Side-chain changes in a minibinder for ribosomal protein uL18

The target is large ribosomal subunit protein uL18.

Target sequence: MKIASRKSRRNLRHKRVRKQVNGSSSRPRLSVFKSSRHIYAQIIDDDNMTTLVSASSLTPKVKEMLAEDSSGKIGIANAVGKHLGELALAKGVKEVSFDRGGYTFHGRVKSLAEGAREAGLVF

Starting minibinder: DPEEELDAFEDEMEEFEKNNPGTYDEFGNYWSKKGSPPADDLAAFVIGLKKTFEEFKEEFKKKQQ

Predicted complex (target, then binder):
Amino acid sequence: MKIASRKSRRNLRHKRVRKQVNGSSSRPRLSVFKSSRHIYAQIIDDDNMTTLVSASSLTPKVKEMLAEDSSGKIGIANAVGKHLGELALAKGVKEVSFDRGGYTFHGRVKSLAEGAREAGLVF
Amino acid sequence: DPEEELDAFEDEMEEFEKNNPGTYDEFGNYWSKKGSPPADDLAAFVIGLKKTFEEFKEEFKKKQQ
Repeated sequence: MKIASRKSRRNLRHKRVRKQVNGSSSRPRLSVFKSSRHIYAQIIDDDNMTTLVSASSLTPKVKEMLAEDSSGKIGIANAVGKHLGELALAKGVKEVSFDRGGYTFHGRVKSLAEGAREAGLVF
Repeated sequence: DPEEELDAFEDEMEEFEKNNPGTYDEFGNYWSKKGSPPADDLAAFVIGLKKTFEEFKEEFKKKQQ
């Protein structure tokens, strides 16, 4: 019989924090997850339970969107946000609810949000 | 711990790239088009991301034939 590890308890905390943000078809949820190496973002219609757009630092197009000397994980996060916003607007999505998950709003998460706003998303 | 699981998954993608050059970028494009199912927390996100990668690898193997 195993007792939950400290890492399992962190997972449980993430589940509780998430429940306060809910998207809709008219104002979808912008959802963010990150690792030490990458940042992932999706725009989700919770009414239809579908993902409308996706962007991440895995995508080669994001690397091409970096300004010449805009570097590091902060610059990449901004480019991910910009790309996500461009894709969303192309599908007619302008207003979103930002879901920071269990992360604080700073660093790469904040930079992604700034990029999305630069592209024209409202939140 | 889903944070460690995501790191391990990213290690798996890098290992696949070593054996199949160019597939890291190909998966990045694949995920951007396909996406993952909506996820409410990191654990669910990692499960969906892994599933999408397995689908990608199956399609990649078919191209190799």

Every structure and every effect on binding described here is a computed prediction, with no laboratory measurement behind it.

Could you say whether E10D/K50Q is favourable for binding? No, it is predicted to be very unfavourable, and the starting design remains the running best. Binder Glu10, in helix 1, hydrogen-bonds to target Ser35 and Tyr40, forms a salt bridge with Arg37 and rests against His38. Binder Lys50, in helix 3, makes no lasting contact. Aspartate keeps the charge with less reach, but this candidate cannot be placed reliably on the target, so the cause is uncertain.

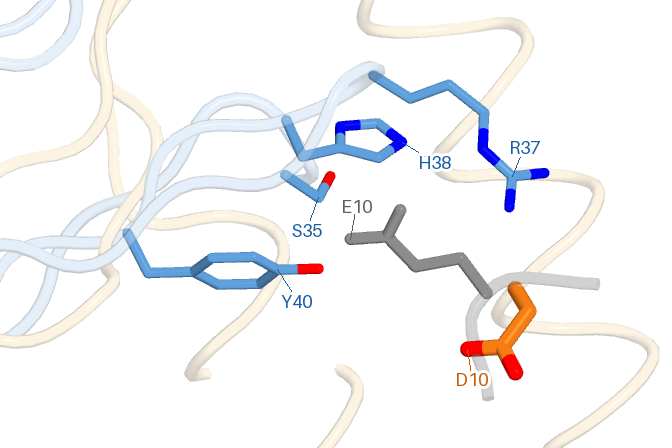
E10D overlaid on the running best's pose, with the old side chain gray, the new one orange and target Ser35, Arg37, His38 and Tyr40 blue. Throughout, dashed lines are the polar contacts of just the one model drawn; the text counts only contacts that most of the models share.

What happens to binding with G35I/A43E? It is predicted to weaken. Binder loop residue Gly35 grazes target Gln42 and Ser54, whereas isoleucine grazes Thr51; binder position 43, in helix 3, stays unengaged. Target Gln42 loses its packing with binder Trp31 and its hydrogen bond to the binder's Ser36 backbone, perhaps because a branched residue reshapes the loop.

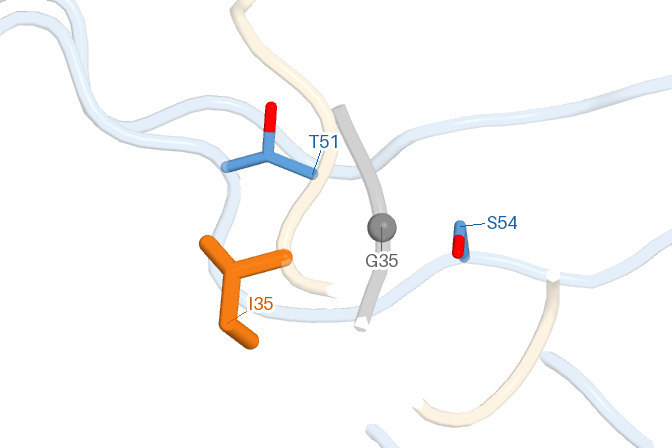
G35I beside target Thr51 and Ser54.

If the binder carried D11Y/G28L, would it bind more strongly? No, predicted binding weakens instead. In binder helix 1, Tyr11 trades aspartate's salt bridge with target Arg37 for packing. In helix 2, Leu28 leans on target Leu58 and gives up glycine's backbone hydrogen bond to Thr59. Binder Tyr24 also parts from target His38, and new hydrogen bonds elsewhere apparently fail to compensate.

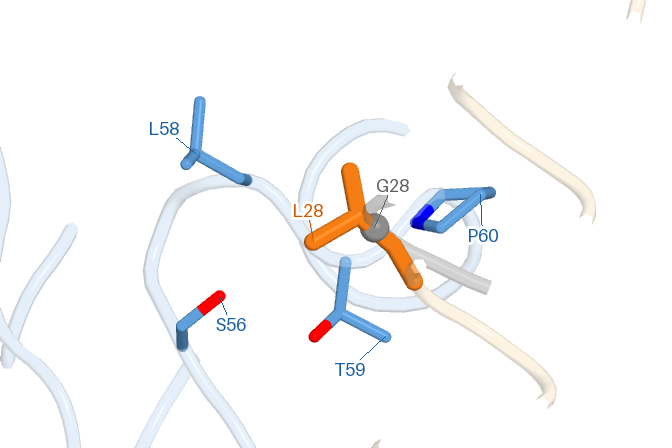
G28L with target Ser56, Leu58, Thr59 and Pro60.

What does L42F/A43G do to the interaction? It loosens the modelled interaction. In binder helix 3, position 42 lies against target Phe33 as either leucine or phenylalanine, and position 43 has no regular partner either way. The contacts do not explain the decline, though glycine may destabilise the helix.

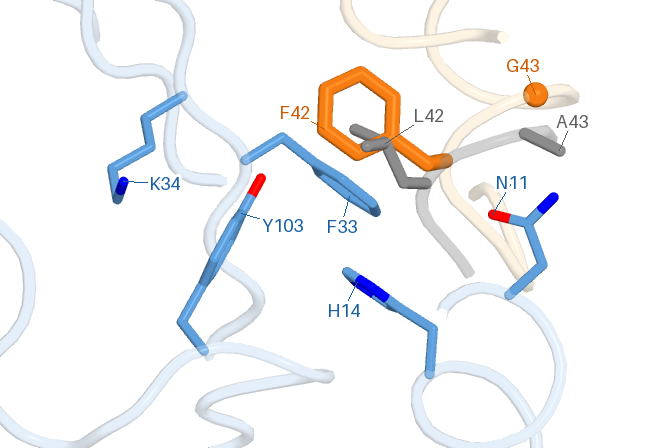
L42F/A43G with target Asn11, His14, Phe33, Lys34 and Tyr103.

How would you describe the impact of M13S/F45H on binding? Strongly negative, according to the prediction, which finds no dependable arrangement of the complex. Binder Met13, in helix 1, normally covers target Leu58, while binder Phe45, in helix 3, sits against target Phe33 and Tyr40. Both replacements are more polar and probably suit these hydrophobic surfaces poorly, but their effects cannot be separated.

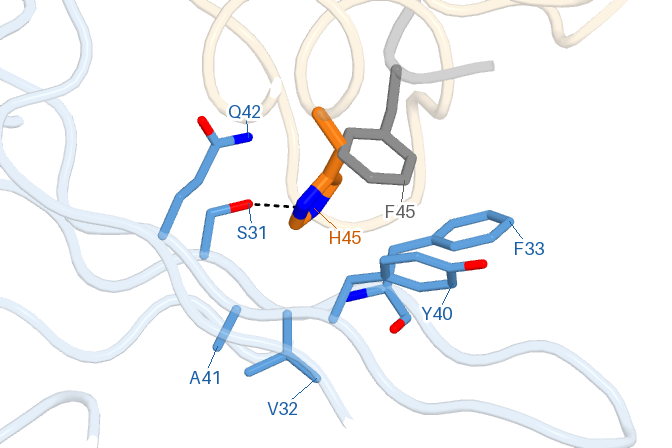
F45H with target Ser31, Val32, Phe33, Tyr40, Ala41 and Gln42.

Is D40E/F45I a favourable pair of changes? No, predicted binding is far worse, and the binder's placement becomes uncertain. In the running best, loop residue Asp40 forms salt bridges with target Arg18 and Arg29. Glutamate carries that charge farther out, while isoleucine at binder position 45 removes the flat ring facing target Phe33 and Tyr40. Either could spoil the fit.

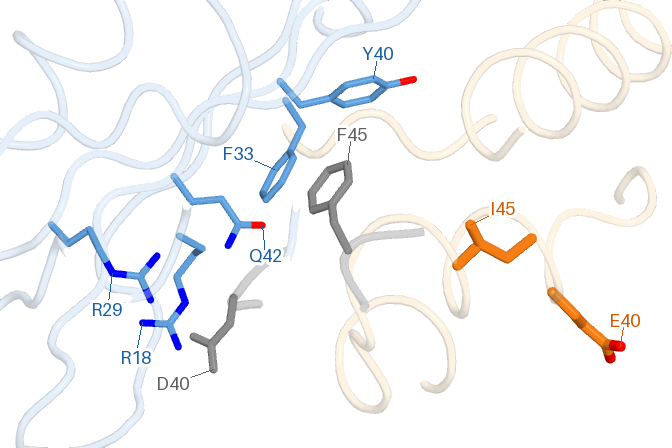
D40E/F45I overlaid on the running best's pose, with target Arg18, Arg29, Phe33, Tyr40 and Gln42.

What happens if we go with L6E/D25I? Computed binding gets weaker. Binder Leu6, in helix 1, touches target Ser35 and Tyr40, but glutamate keeps only Ser35. In binder helix 2, Ile25 still meets target Pro60 but cannot make aspartate's salt bridge to Lys63. These losses seem to outweigh added contacts with target Arg37.

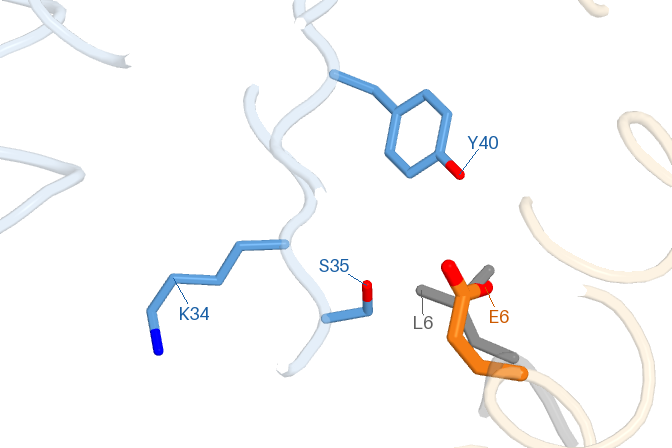
L6E near target Lys34, Ser35 and Tyr40.

Would P2E/D40T make binding stronger? No, it is expected to weaken. Position 2, at the start of binder helix 1, has no lasting contact before or after. Binder Thr40 only brushes target Arg18, giving up the backbone hydrogen bond to it and the salt bridges to Arg18 and Arg29. Losing those partners without finding another may be the cost.

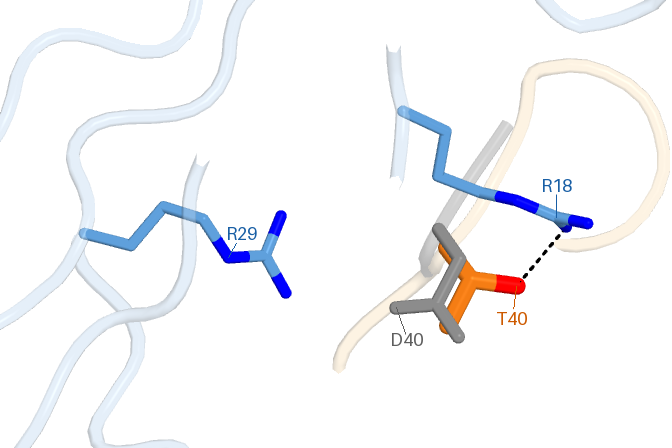
D40T with target Arg18 and Arg29.

What does E10P/D40L do to the interaction? Nothing notable: the predicted interaction holds, and the starting design is kept. Binder Pro10 rests on target Arg37 and His38 without glutamate's polar bonds, and binder Leu40 leaves the target arginines for Val17. That hydrophobic contact, along with new hydrogen bonds from binder Asp7 to target Ser36, may offset the losses. In this combination, neither original acid is indispensable.

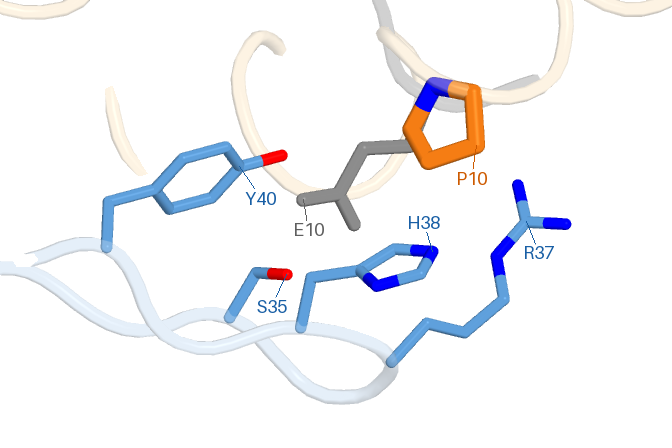
E10P with target Ser35, Arg37, His38 and Tyr40.

How would you rate the impact of A39L/D41E? Very negative in the prediction, with no trustworthy bound position. In the binder's loop, Ala39 lightly touches target Arg29, Ser31, Phe33 and Ile44, and binder Asp41 skims target Arg18 and Phe33. Both replacements are larger, so crowding is a plausible but unconfirmed cause.

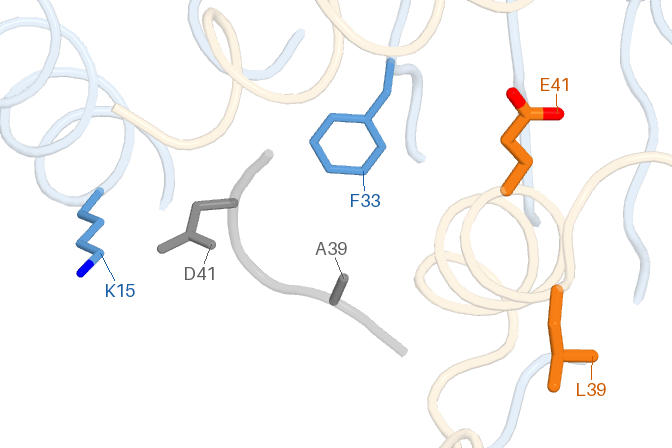
A39L/D41E overlaid on the running best's pose, with target Lys15 and Phe33.

Could you say whether D1W/P37S favours binding? No, it is computed to be highly unfavourable, leaving the binding geometry unresolved. Binder Asp1 originally lies against target Lys7, and binder Pro37 grazes target Gln42 and Thr51. Such modest contacts hardly explain so large a decline, although proline's rigidity may help hold the loop in shape.

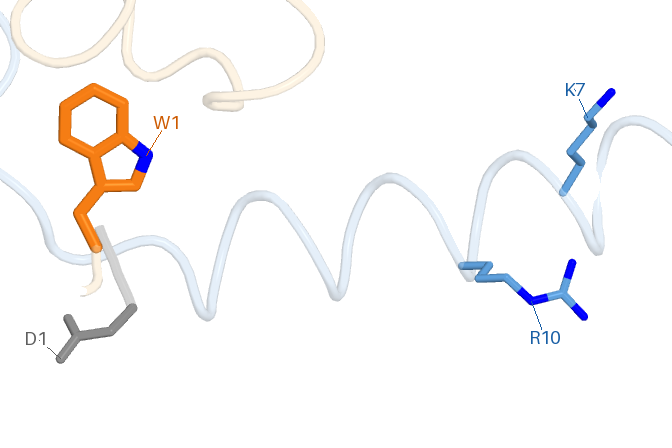
D1W beside target Lys7 and Arg10.

What becomes of binding with N29E/D40R? It is predicted to improve, and this candidate becomes the running best. Binder Arg40 leaves target Arg18, forms a salt bridge with Asp46, and hydrogen-bonds to Asn22 and the Val21 backbone. It also lies against target Arg29 despite their like charges. In binder helix 2, Glu29 only skims target Thr59 and Pro60, where asparagine rested on Pro60. Arginine's long reach to new polar partners looks the likelier source of the gain, though neither change is tested alone.

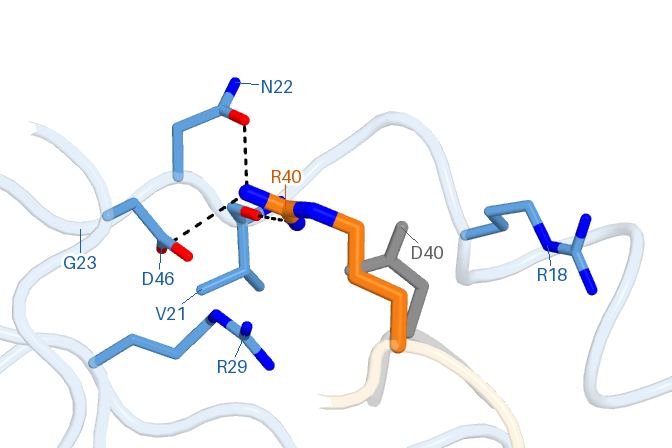
D40R with target Arg18, Val21, Asn22, Gly23, Arg29 and Asp46.

If the binder carried S36Q/D41E, would binding get stronger? No, predicted binding stays about the same, and the changes are not kept. Binder position 36 bonds to target Gln42 and Thr51 through its backbone, which glutamine does too. Binder Glu41 still grazes target Phe33 but no longer Arg18. A hydrogen bond from the binder's Ala39 backbone to target Arg29 disappears at little apparent cost.

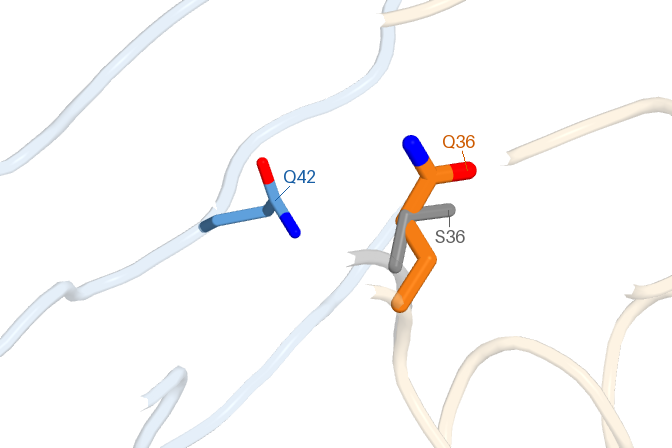
S36Q beside target Gln42.

What does E10S/D25L do to the interaction? It is predicted to loosen it. Binder Ser10 merely brushes target Arg37 and His38, lacking glutamate's hydrogen bonds and salt bridge, while binder Leu25 keeps the contact with target Pro60. Binder Tyr24 also loses its packing on target His38, and binder Gly28 its bond to target Thr59. Here, new contacts from binder Leu6 and Asp7 seem insufficient to compensate.

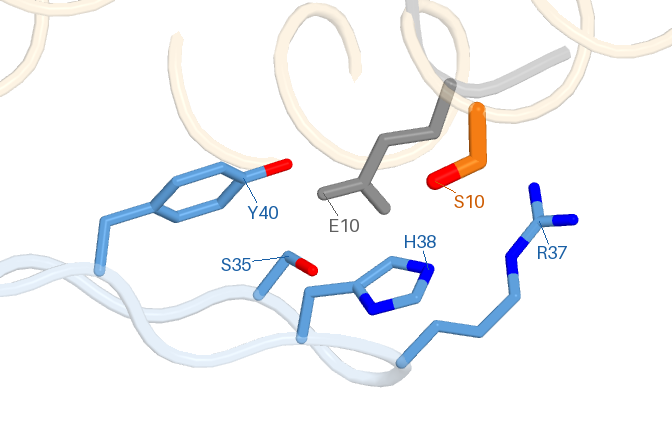
E10S with target Ser35, Arg37, His38 and Tyr40.

How would you describe the impact of D1L/D7E? Positive, by the prediction, and both changes enter the running best. Binder position 1 has no lasting contact as either residue. In helix 1, Glu7 keeps aspartate's backbone hydrogen bond to target Arg37, adds a salt bridge to it, and bonds to the side chain and backbone of target Ser36. The extra methylene probably brings the acid within easier reach of this target loop.

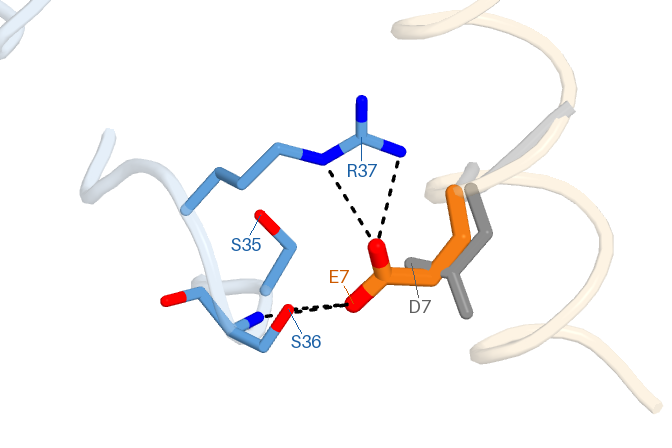
D7E with target Ser35, Ser36 and Arg37.

Is E14D/G28L favourable for binding? No, modelled binding is much weaker. In binder helix 1, the shorter Asp14 loses glutamate's salt bridge to target Arg37, and binder Glu7 loses its own as well. Binder Leu28 meets target Leu58 and Thr59 without glycine's backbone hydrogen bond. Binder Tyr24 separates from target His38 in both candidates carrying G28L, which suggests that bulk here displaces helix 2.

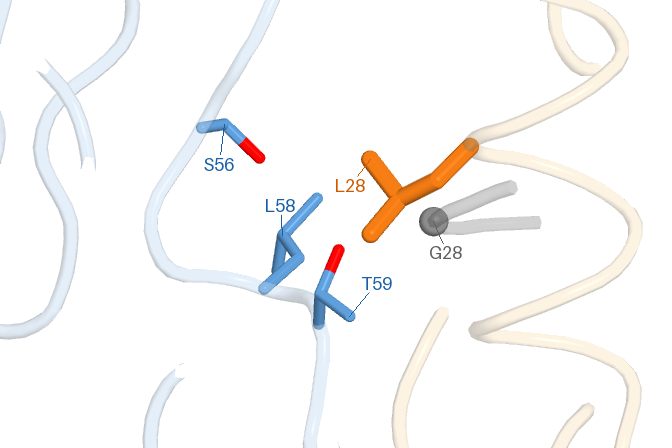
G28L with target Ser56, Leu58 and Thr59.

What happens to binding if we go with L1S/S32V? It is expected to improve, making this the running best. Binder position 1 remains free of regular contacts. In helix 2, Ser32 only skims target Ser54 and Thr59, whereas valine settles against target Thr59 and His83. A compact hydrophobic side chain probably fills this spot better, although a contribution from L1S cannot be excluded.

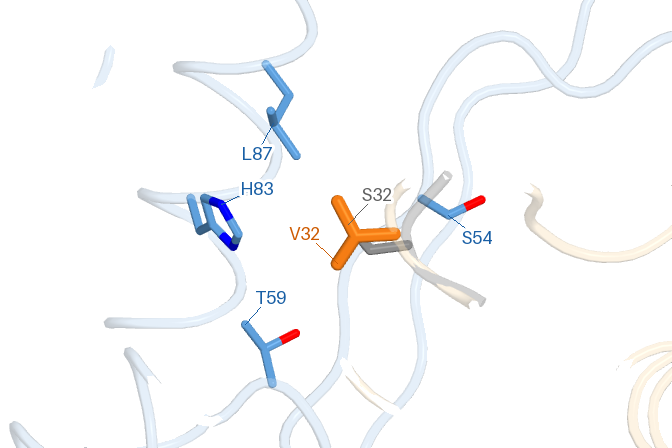
S32V with target Ser54, Thr59, His83 and Leu87.

Would a binder carrying S36L/K50R bind more strongly? No, predicted binding weakens sharply, and the running best stands. Binder Leu36 keeps the backbone hydrogen bond to target Thr51 but loses the one to Gln42, while binder position 50 stays unengaged. Binder Trp31 comes away from target Gln42, and binder Val32 from target Thr59 and His83. Since glutamine is tolerated at position 36, leucine's branching or hydrophobicity is a likelier problem than size alone.

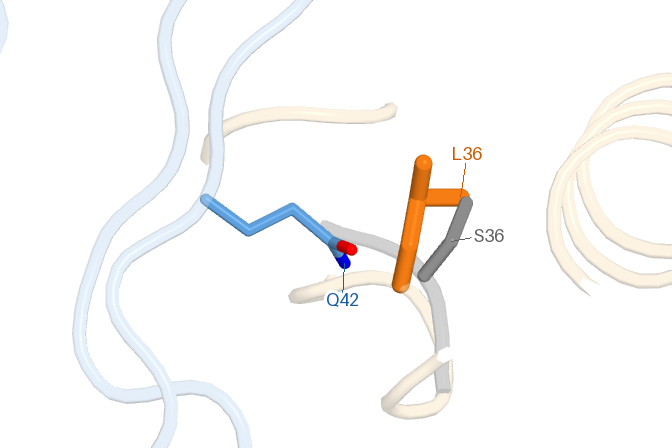
S36L beside target Gln42.

The best design overall is the candidate made by L1S/S32V. It differs from the starting design by D1S/D7E/N29E/S32V/D40R and is predicted to bind far better, with a confidently modelled interface.

Final sequence: SPEEELEAFEDEMEEFEKNNPGTYDEFGEYWVKKGSPPARDLAAFVIGLKKTFEEFKEEFKKKQQ

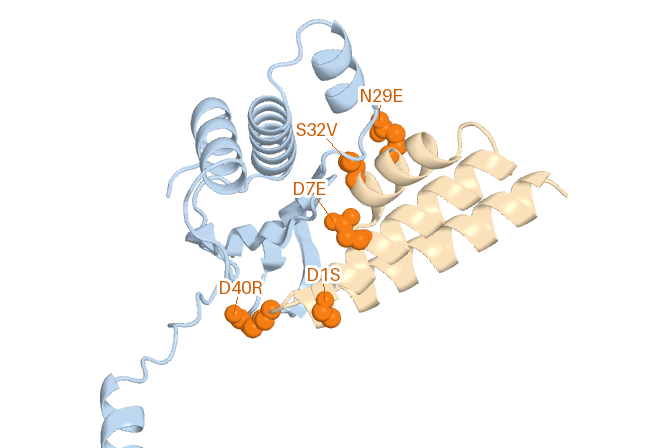
The final complex, with the target pale blue, the binder pale orange and side chains that differ from the start as orange spheres.

What, then, does this target want from a binder? Along binder helix 1, the predictions favour acids around target Arg37: glutamates at positions 7, 10 and 14 and aspartate at 11. They also favour a broad hydrophobic face. Binder Leu6, Leu42, Phe45 and Leu49 cover the patch formed by target Phe33 and Tyr40, while binder Met13, Tyr24 and Phe27 gather around target Leu58. Binder Trp31 spans target Tyr40, Gln42 and Ser54 through Ser56, and the small, nonpolar binder Val32 extends the packing to target Thr59 and His83.

In the binder's loop, the predictions favour a long, positive hydrogen-bond donor at position 40, where arginine reaches target Val21, Asn22 and Asp46. A polar residue at binder position 36 preserves the backbone bonds to target Gln42 and Thr51, and binder Pro38 lies against target Ile44, Met49 and Thr50.

Because the changes come in pairs, the warnings are tentative. The predictions favour avoiding bulk at binder Gly28, Gly35 and Ala39, leucine at position 36, and polar replacements on the hydrophobic face. They also argue against giving up Pro37 or Phe45, and against shortening the helix 1 glutamates without gaining enough contact elsewhere.